The target was an ArnR1-like winged helix-turn-helix domain-containing protein from unclassified Euryarchaeota.

Target sequence: MPPRFQSYRQWAEEVAPQLHAALSGEREISPQLPRTEAWLALCLFFGDSPLPLRDVIQMADGIEHAVPNPEEIAWGFLRLRTRGWLVEQEDRYGLTREGRRVIESVVGEGTVLDRMERLEVWTLAHPPPSDE

Starting nanobody, numbered sequentially like the target: QVQLVESGGGLVQAGGSLRLSCVVSGSITRNNVLGWYRQAPGKQRELVAAISGRDIAIYVDSVKGRFTISKDNAKKTVYLQMNSLKPEDTADYFCNLIHKLPPDDNVWGQGTQVTVSS

Folding the sequences together gives this model.
């Protein structure tokens, strides 16, 4: 569990600097977080339009009953960007049309848990390209 | 060291069925994702189906409703039931194993040929 926090907005402010650093190209992709990519992808998939980071965190908590820590946020979004699936608009985050199409075909119907696991399995089977 | 051995391929008429088997030399655990890939001549290897340690499965669209992946942990075997086979399903079929945590190198079998005639 991440450290105690009073609100999703406060936690978003806590984790945003590491996310911004990762998306600016200051860090390399960690191969150890493919599950976190699927978790954040599903959060963005459930949004109809780009979400502020606090809303992404609230969605993530609803899915896994845990809030993502700064490293999970940073590496998960970086992996999504590397796939070409991340839309970034004035501190809001969403999926490209291609990302949404692929995720929709993979997650299918059923419980959130089953949809999450299908996306995780897909992500393990399809690692993003290396940043060279 | 995990090894994977496929069997069950062969020649079959269009509309027919085959069941592929893949025997795993070690135990199948919740940390494993097992899959079937195929490669037709001149094409890249593509995922056909994969199954998690909790029996959650995914399929490529072209086989949904026709193919079923399953596993038997006691027999250390993963299966691909292929029904309503089409000539375009002709390929070498490969069993694959991935660890979820940490994710690491894929383990591959040697393959089994499936040929579907018109």
């Amino acid at each position: 569990m991440p450290p105690r926090f009073q609100s999703y907005r406060q936690w978003a402010e806590e984790v945003a600097p590491q996310l911004h650093a990762a998306l600016s190209g200051e860090r390399e992709i960690s191969p150890q977080l493919p599950r976190t990519e699927a978790w954040l992808a599903l959060c963005l998939f459930f949004g109809d339009s780009p979400l502020p980071l606090r809303d992404v965190i609230q969605m993530a908590d609803g899915i896994e009953h845990a809030v993502p820590n700064p490293e999970e946020i940073a590496w998960g979004f970086l992996r999504l960007r590397t796939r070409g699936w991340l839309v970034e608009q004035e501190d809001r985050y969403g999926l490209t049309r291609e990302g949404r199409r692929v995720i929709e075909s993979v997650v299918g119907e059923g419980t959130v848990l089953d949809r999450m696991e299908r996306l995780e399995v897909w992500t393990l089977a399809h690692p993003p390209p290396s940043d060279e | 060291q995990v090894q994977l051995v496929e069997s069950g391929g062969g020649l079959v008429q269009a509309g027919g069925s085959l069941r592929l088997s893949c025997v795993v030399s070690g135990s199948i655990t919740r940390n494993n994702v097992l899959g079937w890939y195929r490669q037709a001549p001149g094409k890249q290897r593509e995922l056909v189906a994969a199954i998690s340690g909790r029996d959650i499965a995914i399929y490529v669209d072209s086989v949904k409703g026709r193919f079923t992946i399953s596993k038997d942990n006691a027999k250390k075997t993963v299966y691909l039931q292929m029904n309503s086979l089409k000539p375009e399903d002709t390929a070498d079929y490969f069993c694959n194993l991935i660890h979820k945590l940490p994710p690491d190198d894929n383990v591959w079998g040697q393959g089994t040929q499936v040929t579907v005639s018109s």

Nothing here was measured; every structure and every effect on binding was predicted by a model.

## Step 1: Ile58Tyr and Lys100Arg

In the starting binder, Ile58 of CDR2 lay against the target's Arg118, Val121 and Trp122, while Lys100 of CDR3 formed a salt bridge with target Glu120 and touched Leu124. By the model's reckoning, the double variant was a far weaker binder. It could not be placed reliably, and either replacement might have been responsible.

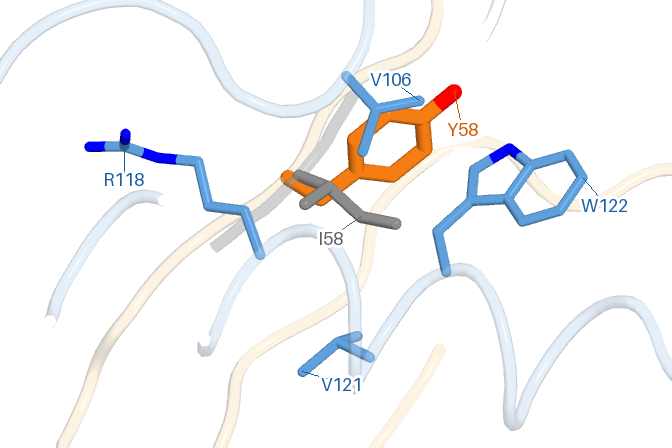
Ile58Tyr laid onto the earlier pose, with the old side chain gray, the new one orange, and target Val106, Arg118, Val121 and Trp122 blue. Only one of the repeated predictions is pictured each time, with dashes for its possible hydrogen bonds; the description keeps to bonds found in a majority of the models.

## Step 2: Ser52Phe

The binder's Ser52, in CDR2, sat against target Glu117 and hydrogen-bonded to it. With Ser52Phe introduced, predicted affinity fell sharply. No dependable pose emerged. A phenyl ring cannot make that hydrogen bond, and probably made a poor neighbor for the carboxylate.

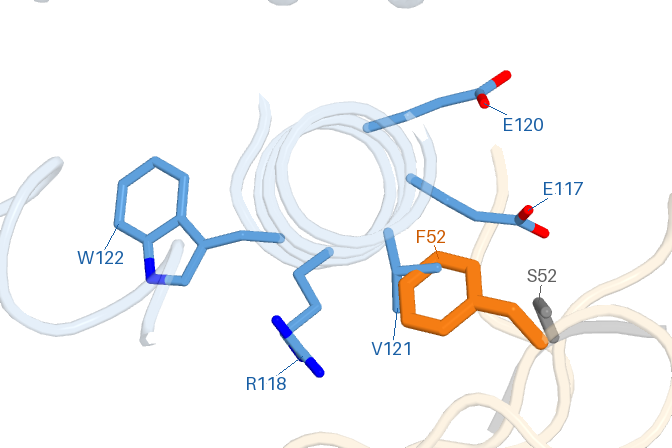
Ser52Phe laid onto the earlier pose, with target Glu117, Arg118, Glu120, Val121 and Trp122.

## Step 3: Ile58Tyr

This time only the binder's Ile58, resting on target Arg118, Val121 and Trp122, was replaced. The model expected binding to fall steeply. The pose was again uncertain, so tyrosine alone was enough to account for step 1. Its long, flat ring presumably could not fit where the compact isoleucine had.

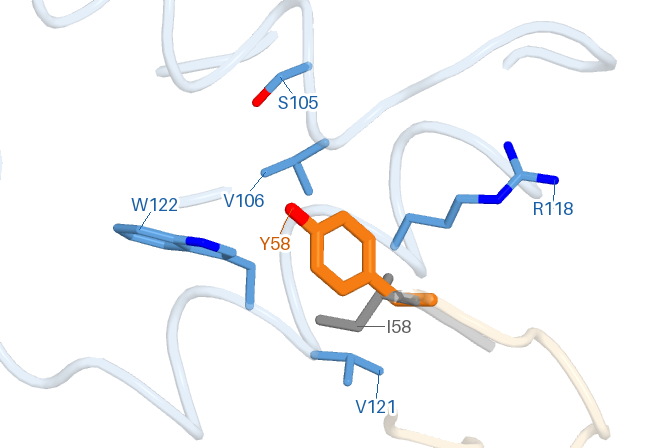
Ile58Tyr laid onto the earlier pose, with target Ser105, Val106, Arg118, Val121 and Trp122.

## Step 4: Ala57Tyr

Ala57, in the binder's CDR2, only grazed target Arg118. Ala57Tyr was expected to weaken binding. The tyrosine reached the target no better, and although binder Lys100 settled against target Glu120, the contacts did not explain the loss.

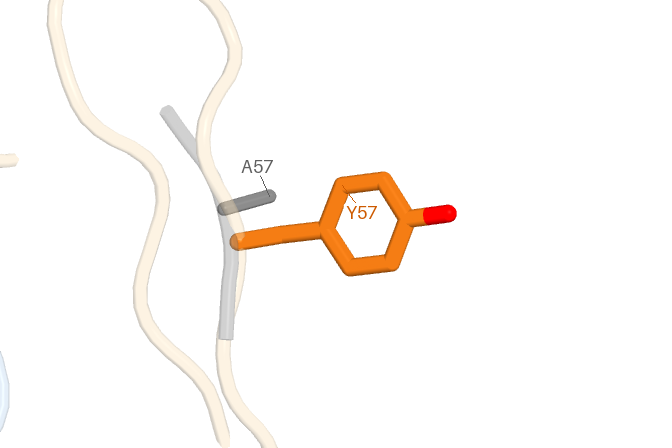
Ala57Tyr, with no target residue close enough to draw.

## Step 5: Arg54Ser and Ile56Phe

Both CDR2 residues leaned on target Glu117, and Ile56 also met target Arg118. By the model's reckoning, this variant bound far more weakly than the starting design, still the current lead. Its position on the target was unresolved. Losing a positive charge near the glutamate could have hurt, as could the added ring.

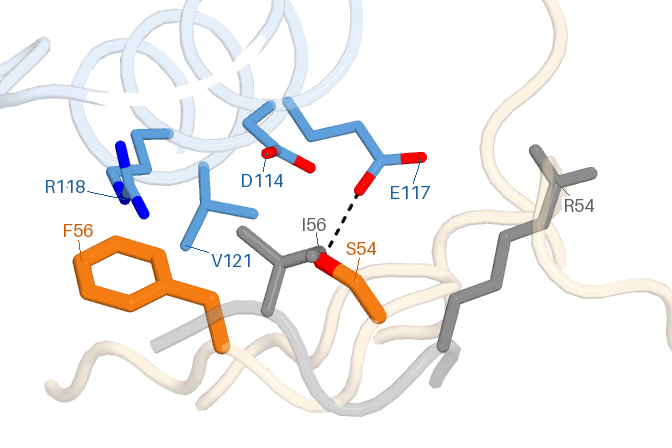
Arg54Ser and Ile56Phe, with target Asp114, Glu117, Arg118 and Val121.

## Step 6: Asn106Gln

The binder's Asn106, in CDR3, had no persistent contact with the target. With Asn106Gln introduced, computed affinity rose, and this variant became the current lead. The glutamine made no lasting contact either, so any benefit was probably indirect, perhaps through the shape of the loop.

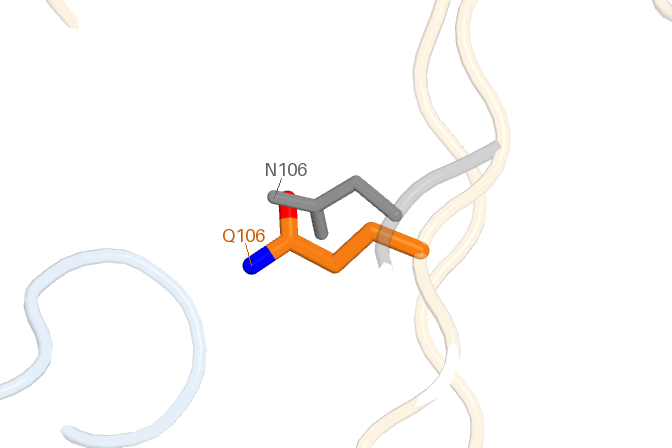
Asn106Gln, with no target residue close enough to draw.

## Step 7: Arg54Asn and Lys100Tyr

In the current lead, binder Arg54 formed salt bridges with target Asp114 and Glu117, while binder Lys100 paired with target Glu120 and touched Leu124. For these replacements, the model expected a large drop in binding. Asn54 hydrogen-bonded to Glu117, Tyr100 lay against target Pro34, and binder Ile98 picked up target Ala125. These neutral contacts apparently could not make up for the lost charge pairs.

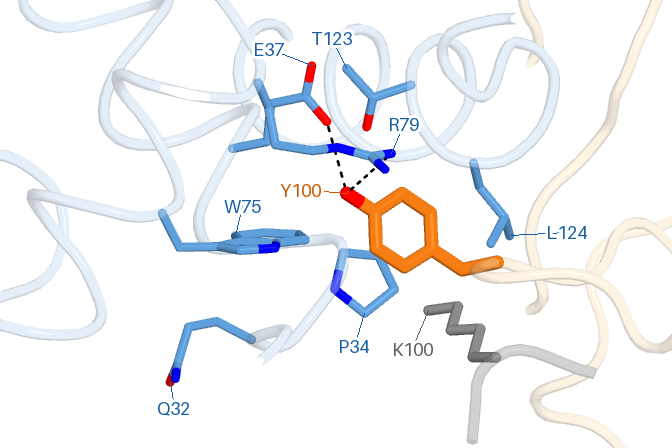
Lys100Tyr, with the old binder laid onto the new pose and target Gln32, Pro34, Glu37, Trp75, Arg79, Thr123 and Leu124.

## Step 8: Arg30Ser and Pro102Arg

Neither the binder's Arg30, in CDR1, nor its Pro102, in CDR3, touched the target consistently. The pair of replacements was expected to improve binding, and both joined Asn106Gln in the current lead. The new residues also lacked steady contacts, leaving the gain unexplained. Removing a proline might have let CDR3 relax, but neither replacement was tested alone.

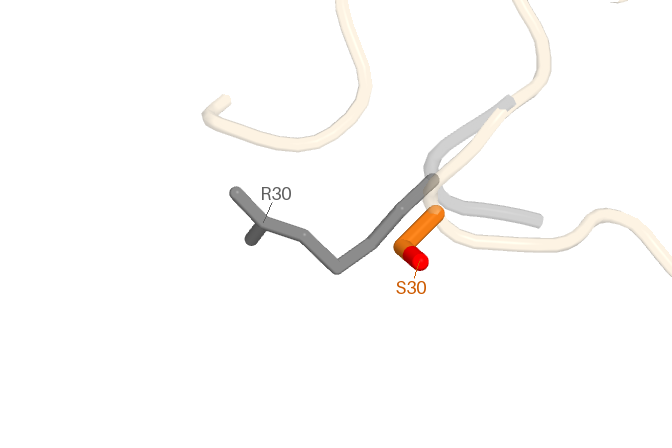
Arg30Ser, with no target residue close enough to draw.

## Step 9: Ile56His and Pro103Lys

Binder Ile56 rested on target Glu117 and Arg118, and Pro103 of CDR3 on target Pro34. By the model's reckoning, the variant was a much weaker binder than the current lead. His56 kept both neighbors and added a hydrogen bond to target Asp114, but Lys103 hardly reached Pro34, and binder Arg54 lost its contact with target Leu113. The lost nonpolar contacts may have outweighed the new bond.

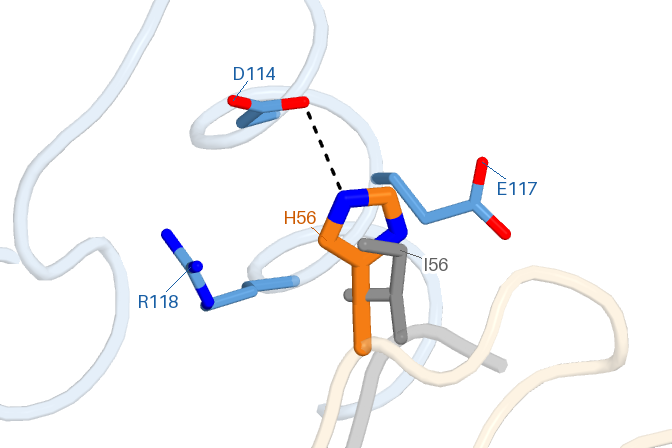
Ile56His, with target Asp114, Glu117 and Arg118.

## Step 10: Ile58Gln and Pro103Trp

Binder Ile58 covered target Arg118, Val121 and Trp122, and binder Pro103 met target Pro34. With both replaced, modelled affinity fell greatly. No trustworthy pose was found. A polar amide seemed ill suited to the largely hydrophobic patch under position 58, though the bulky tryptophan could also have been at fault.

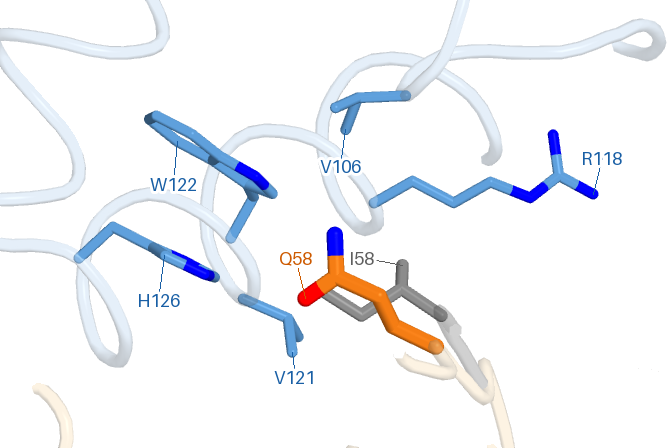
Ile58Gln, with target Val106, Arg118, Val121, Trp122 and His126.

## Step 11: Ser52Lys and Pro103Tyr

Binder Ser52 supplied a hydrogen bond to target Glu117, and binder Pro103 its contact with target Pro34. For this pair, the model expected binding to fall.

The interface nevertheless grew. Lys52 formed salt bridges with target Glu117 and Glu120 and touched Val121. Tyr103 hydrogen-bonded to target Glu37 and spread over Pro34, Trp75, Thr123, Leu124, Pro127 and Pro128. However, Lys52 came near the like charge of target Arg35, and binder Arg54 lost its Asp114 salt bridge and its close fit against Leu113 and Glu117. Those costs plausibly exceeded the gains.

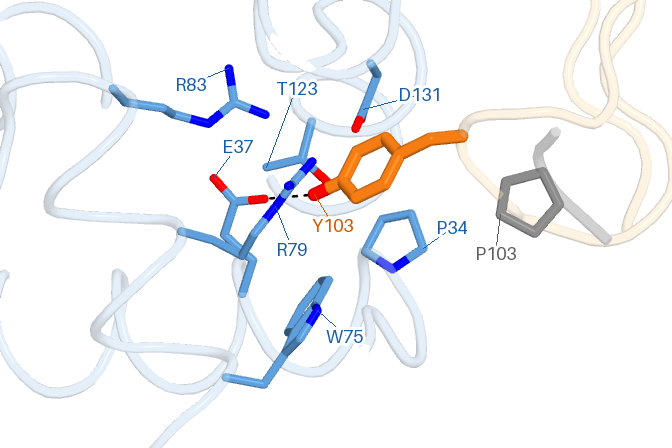
Pro103Tyr, with target Pro34, Glu37, Trp75, Arg79, Arg83, Thr123 and Asp131.

## Step 12: Ser52Met and Ile56Val

In the binder's CDR2, Ser52 hydrogen-bonded to target Glu117, and Ile56 lay on that glutamate and Arg118. These replacements were expected to weaken binding severely. Val56 kept the same partners, but Met52 left Glu117 for target Val121, which binder Val33 no longer touched. Binder Arg54 also lost target Leu113 and the Asp114 salt bridge. As with lysine, a longer side chain at 52 may have unseated its neighbors.

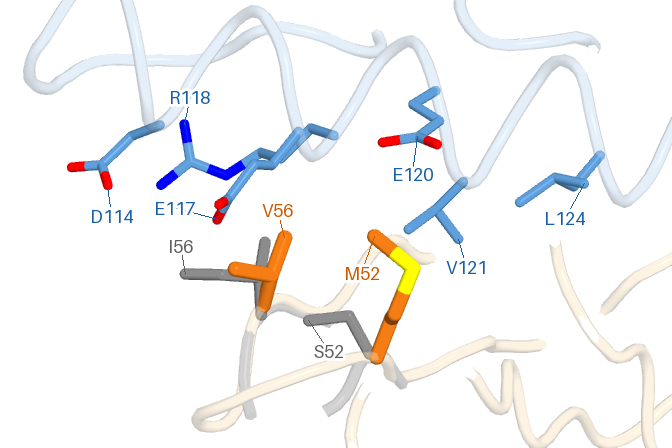
Ser52Met and Ile56Val, with target Asp114, Glu117, Arg118, Glu120, Val121 and Leu124.

## Step 13: Ile56Pro and Ile58Leu

The binder's two isoleucines shared target Arg118, with Ile56 also touching Glu117 and Ile58 touching Val121 and Trp122. By the model's reckoning, this variant bound far less well than the current lead. Pro56 traded Glu117 for Asp114, and Leu58 let go of Arg118. The Glu117 salt bridge passed from binder Arg54 to Lys100, and binder Ser52 no longer sat snugly against that glutamate. CDR2 seemed to have slipped along the target helix, perhaps because proline constrained its backbone.

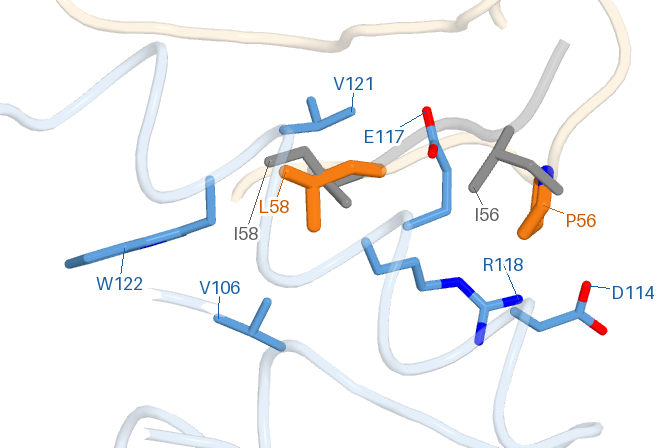
Ile56Pro and Ile58Leu, with target Val106, Asp114, Glu117, Arg118, Val121 and Trp122.

## Step 14: Arg54Leu and Lys100Tyr

Binder Arg54 touched target Leu113 and paired with Asp114 and Glu117, while binder Lys100 paired with target Glu120 and touched Leu124. With these replacements introduced, predicted affinity fell a long way. Leu54 only brushed Glu117. Tyr100 lay against target Pro34, Glu120 and Leu124, hydrogen-bonding to Glu120 and the backbone of Arg35, but binder Val33, Ser52 and Pro103 all lost contacts. As in step 7, giving up both positive charges was a likely cause.

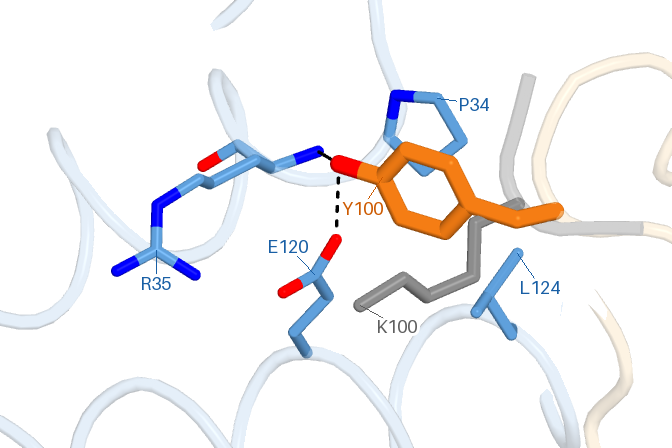
Lys100Tyr, with target Pro34, Arg35, Glu120 and Leu124.

## Step 15: Ala50Ile

Ala50, in the binder's CDR2, made only glancing contact with target Val121. For Ala50Ile, the model expected binding to drop sharply. The isoleucine did press on Val121, but binder Val33 lost that contact, and the framework's Lys64 lost its hydrogen bond to the backbone of target Ser105. The extra bulk probably acted as a wedge.

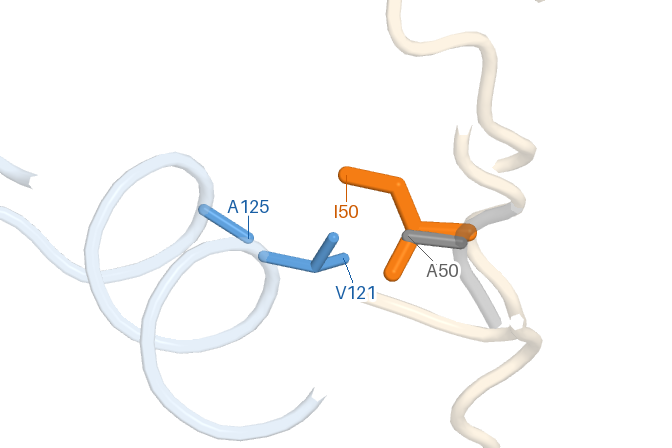
Ala50Ile, with target Val121 and Ala125.

## Step 16: Ile56Val and Pro103Arg

Binder Ile56 sat on target Glu117 and Arg118, and binder Pro103 on target Pro34. Together, the replacements were expected to weaken binding greatly. Both new residues kept those partners, but Arg103 approached target Arg79. Repulsion was a plausible cause, although valine at 56, never tested alone, might have contributed.

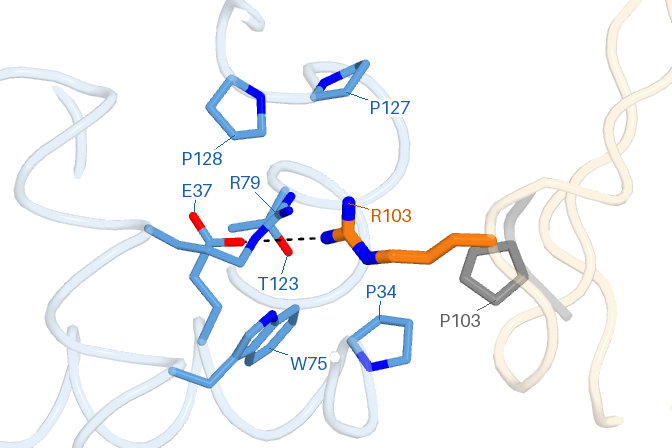
Pro103Arg, with target Pro34, Glu37, Trp75, Arg79, Thr123, Pro127 and Pro128.

## Step 17: Ala50Gly and Lys100Tyr

Binder Ala50 skimmed target Val121, while binder Lys100 bridged to target Glu120 and touched Leu124. By the model's reckoning, this variant was much weaker than the current lead. Gly50 still only skimmed Val121, Tyr100 lay against Glu120, and binder Val33 gained Leu124. The salt bridge was gone even though Arg54 was retained, which suggested that Lys100 mattered in its own right, unless the glycine had loosened the binder's fold.

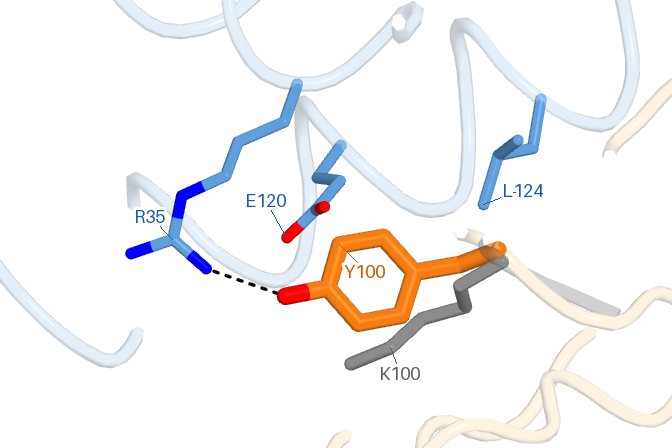
Lys100Tyr, with target Arg35, Glu120 and Leu124.

## Step 18: Ile58Met and Leu101Gly

Binder Ile58 spanned target Arg118, Val121 and Trp122, whereas Leu101 of CDR3 scarcely reached target Leu33. With both replaced, computed affinity fell steeply. Met58 retained only Trp122, Gly101 remained marginal, and binder Lys100 came near the positive charge of target Arg35. Poorer coverage by methionine or a floppier CDR3 could each have been responsible.

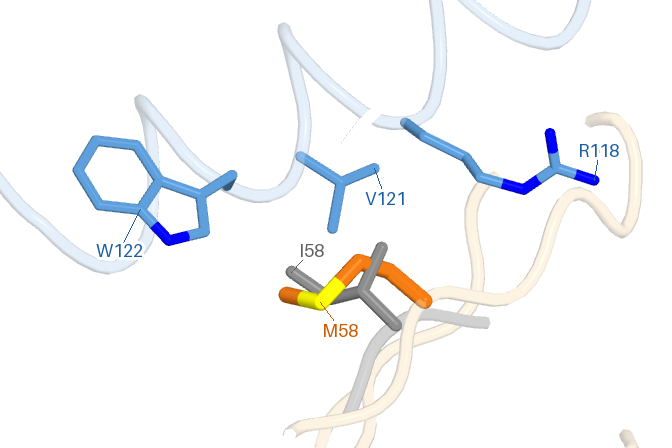
Ile58Met, with target Arg118, Val121 and Trp122.

## What the target wants

The best design was the lead from step 8, carrying Arg30Ser, Pro102Arg and Asn106Gln. It was predicted to bind far better than the starting nanobody, and its interface was modelled with confidence.

Final sequence: QVQLVESGGGLVQAGGSLRLSCVVSGSITSNNVLGWYRQAPGKQRELVAAISGRDIAIYVDSVKGRFTISKDNAKKTVYLQMNSLKPEDTADYFCNLIHKLRPDDQVWGQGTQVTVSS

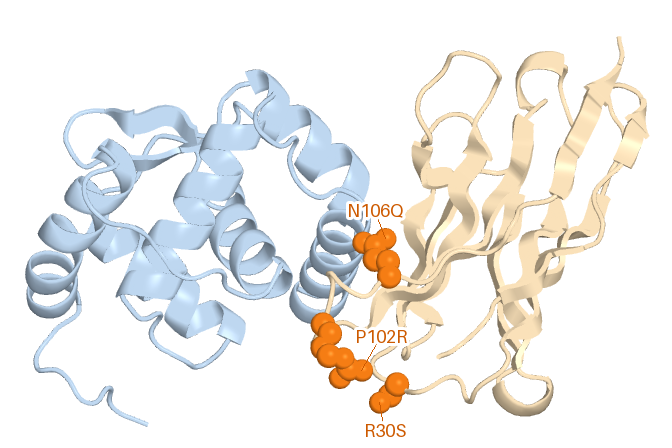
The whole final complex, with the target pale blue, the binder pale orange, and side chains that differ from the start as orange spheres.

The predictions favored a binder matched to the acidic and hydrophobic parts of the target's helical surface from Leu113 to Ala125. On the acidic part, they favored binder Arg54 paired with target Asp114 and Glu117, a small hydrogen-bonding Ser52 beside Glu117, and Lys100 paired with Glu120. On the hydrophobic part, they favored Ile58 across target Val121, Trp122 and the stalk of Arg118, with Ile56 alongside, Val33 on Val121 and a small alanine at 50. Binder Leu47, Lys64, Ile98 and Pro103 completed the interface, meeting target Ala125 and His126, the Ser105 backbone, Leu124 and Pro34, respectively. Positions 54, 56, 100 and 103 were changed only in pairs, so their individual preferences were less certain.

The predictions argued against bulk at binder positions 50 and 52, tyrosine at 57 or 58, neutralizing 54 and 100, and bringing positive charges near target Arg35 or Arg79. New contacts did not pay when established ones were lost. The only predicted gains came from loop positions without steady target contact, which left the interface side chains in place.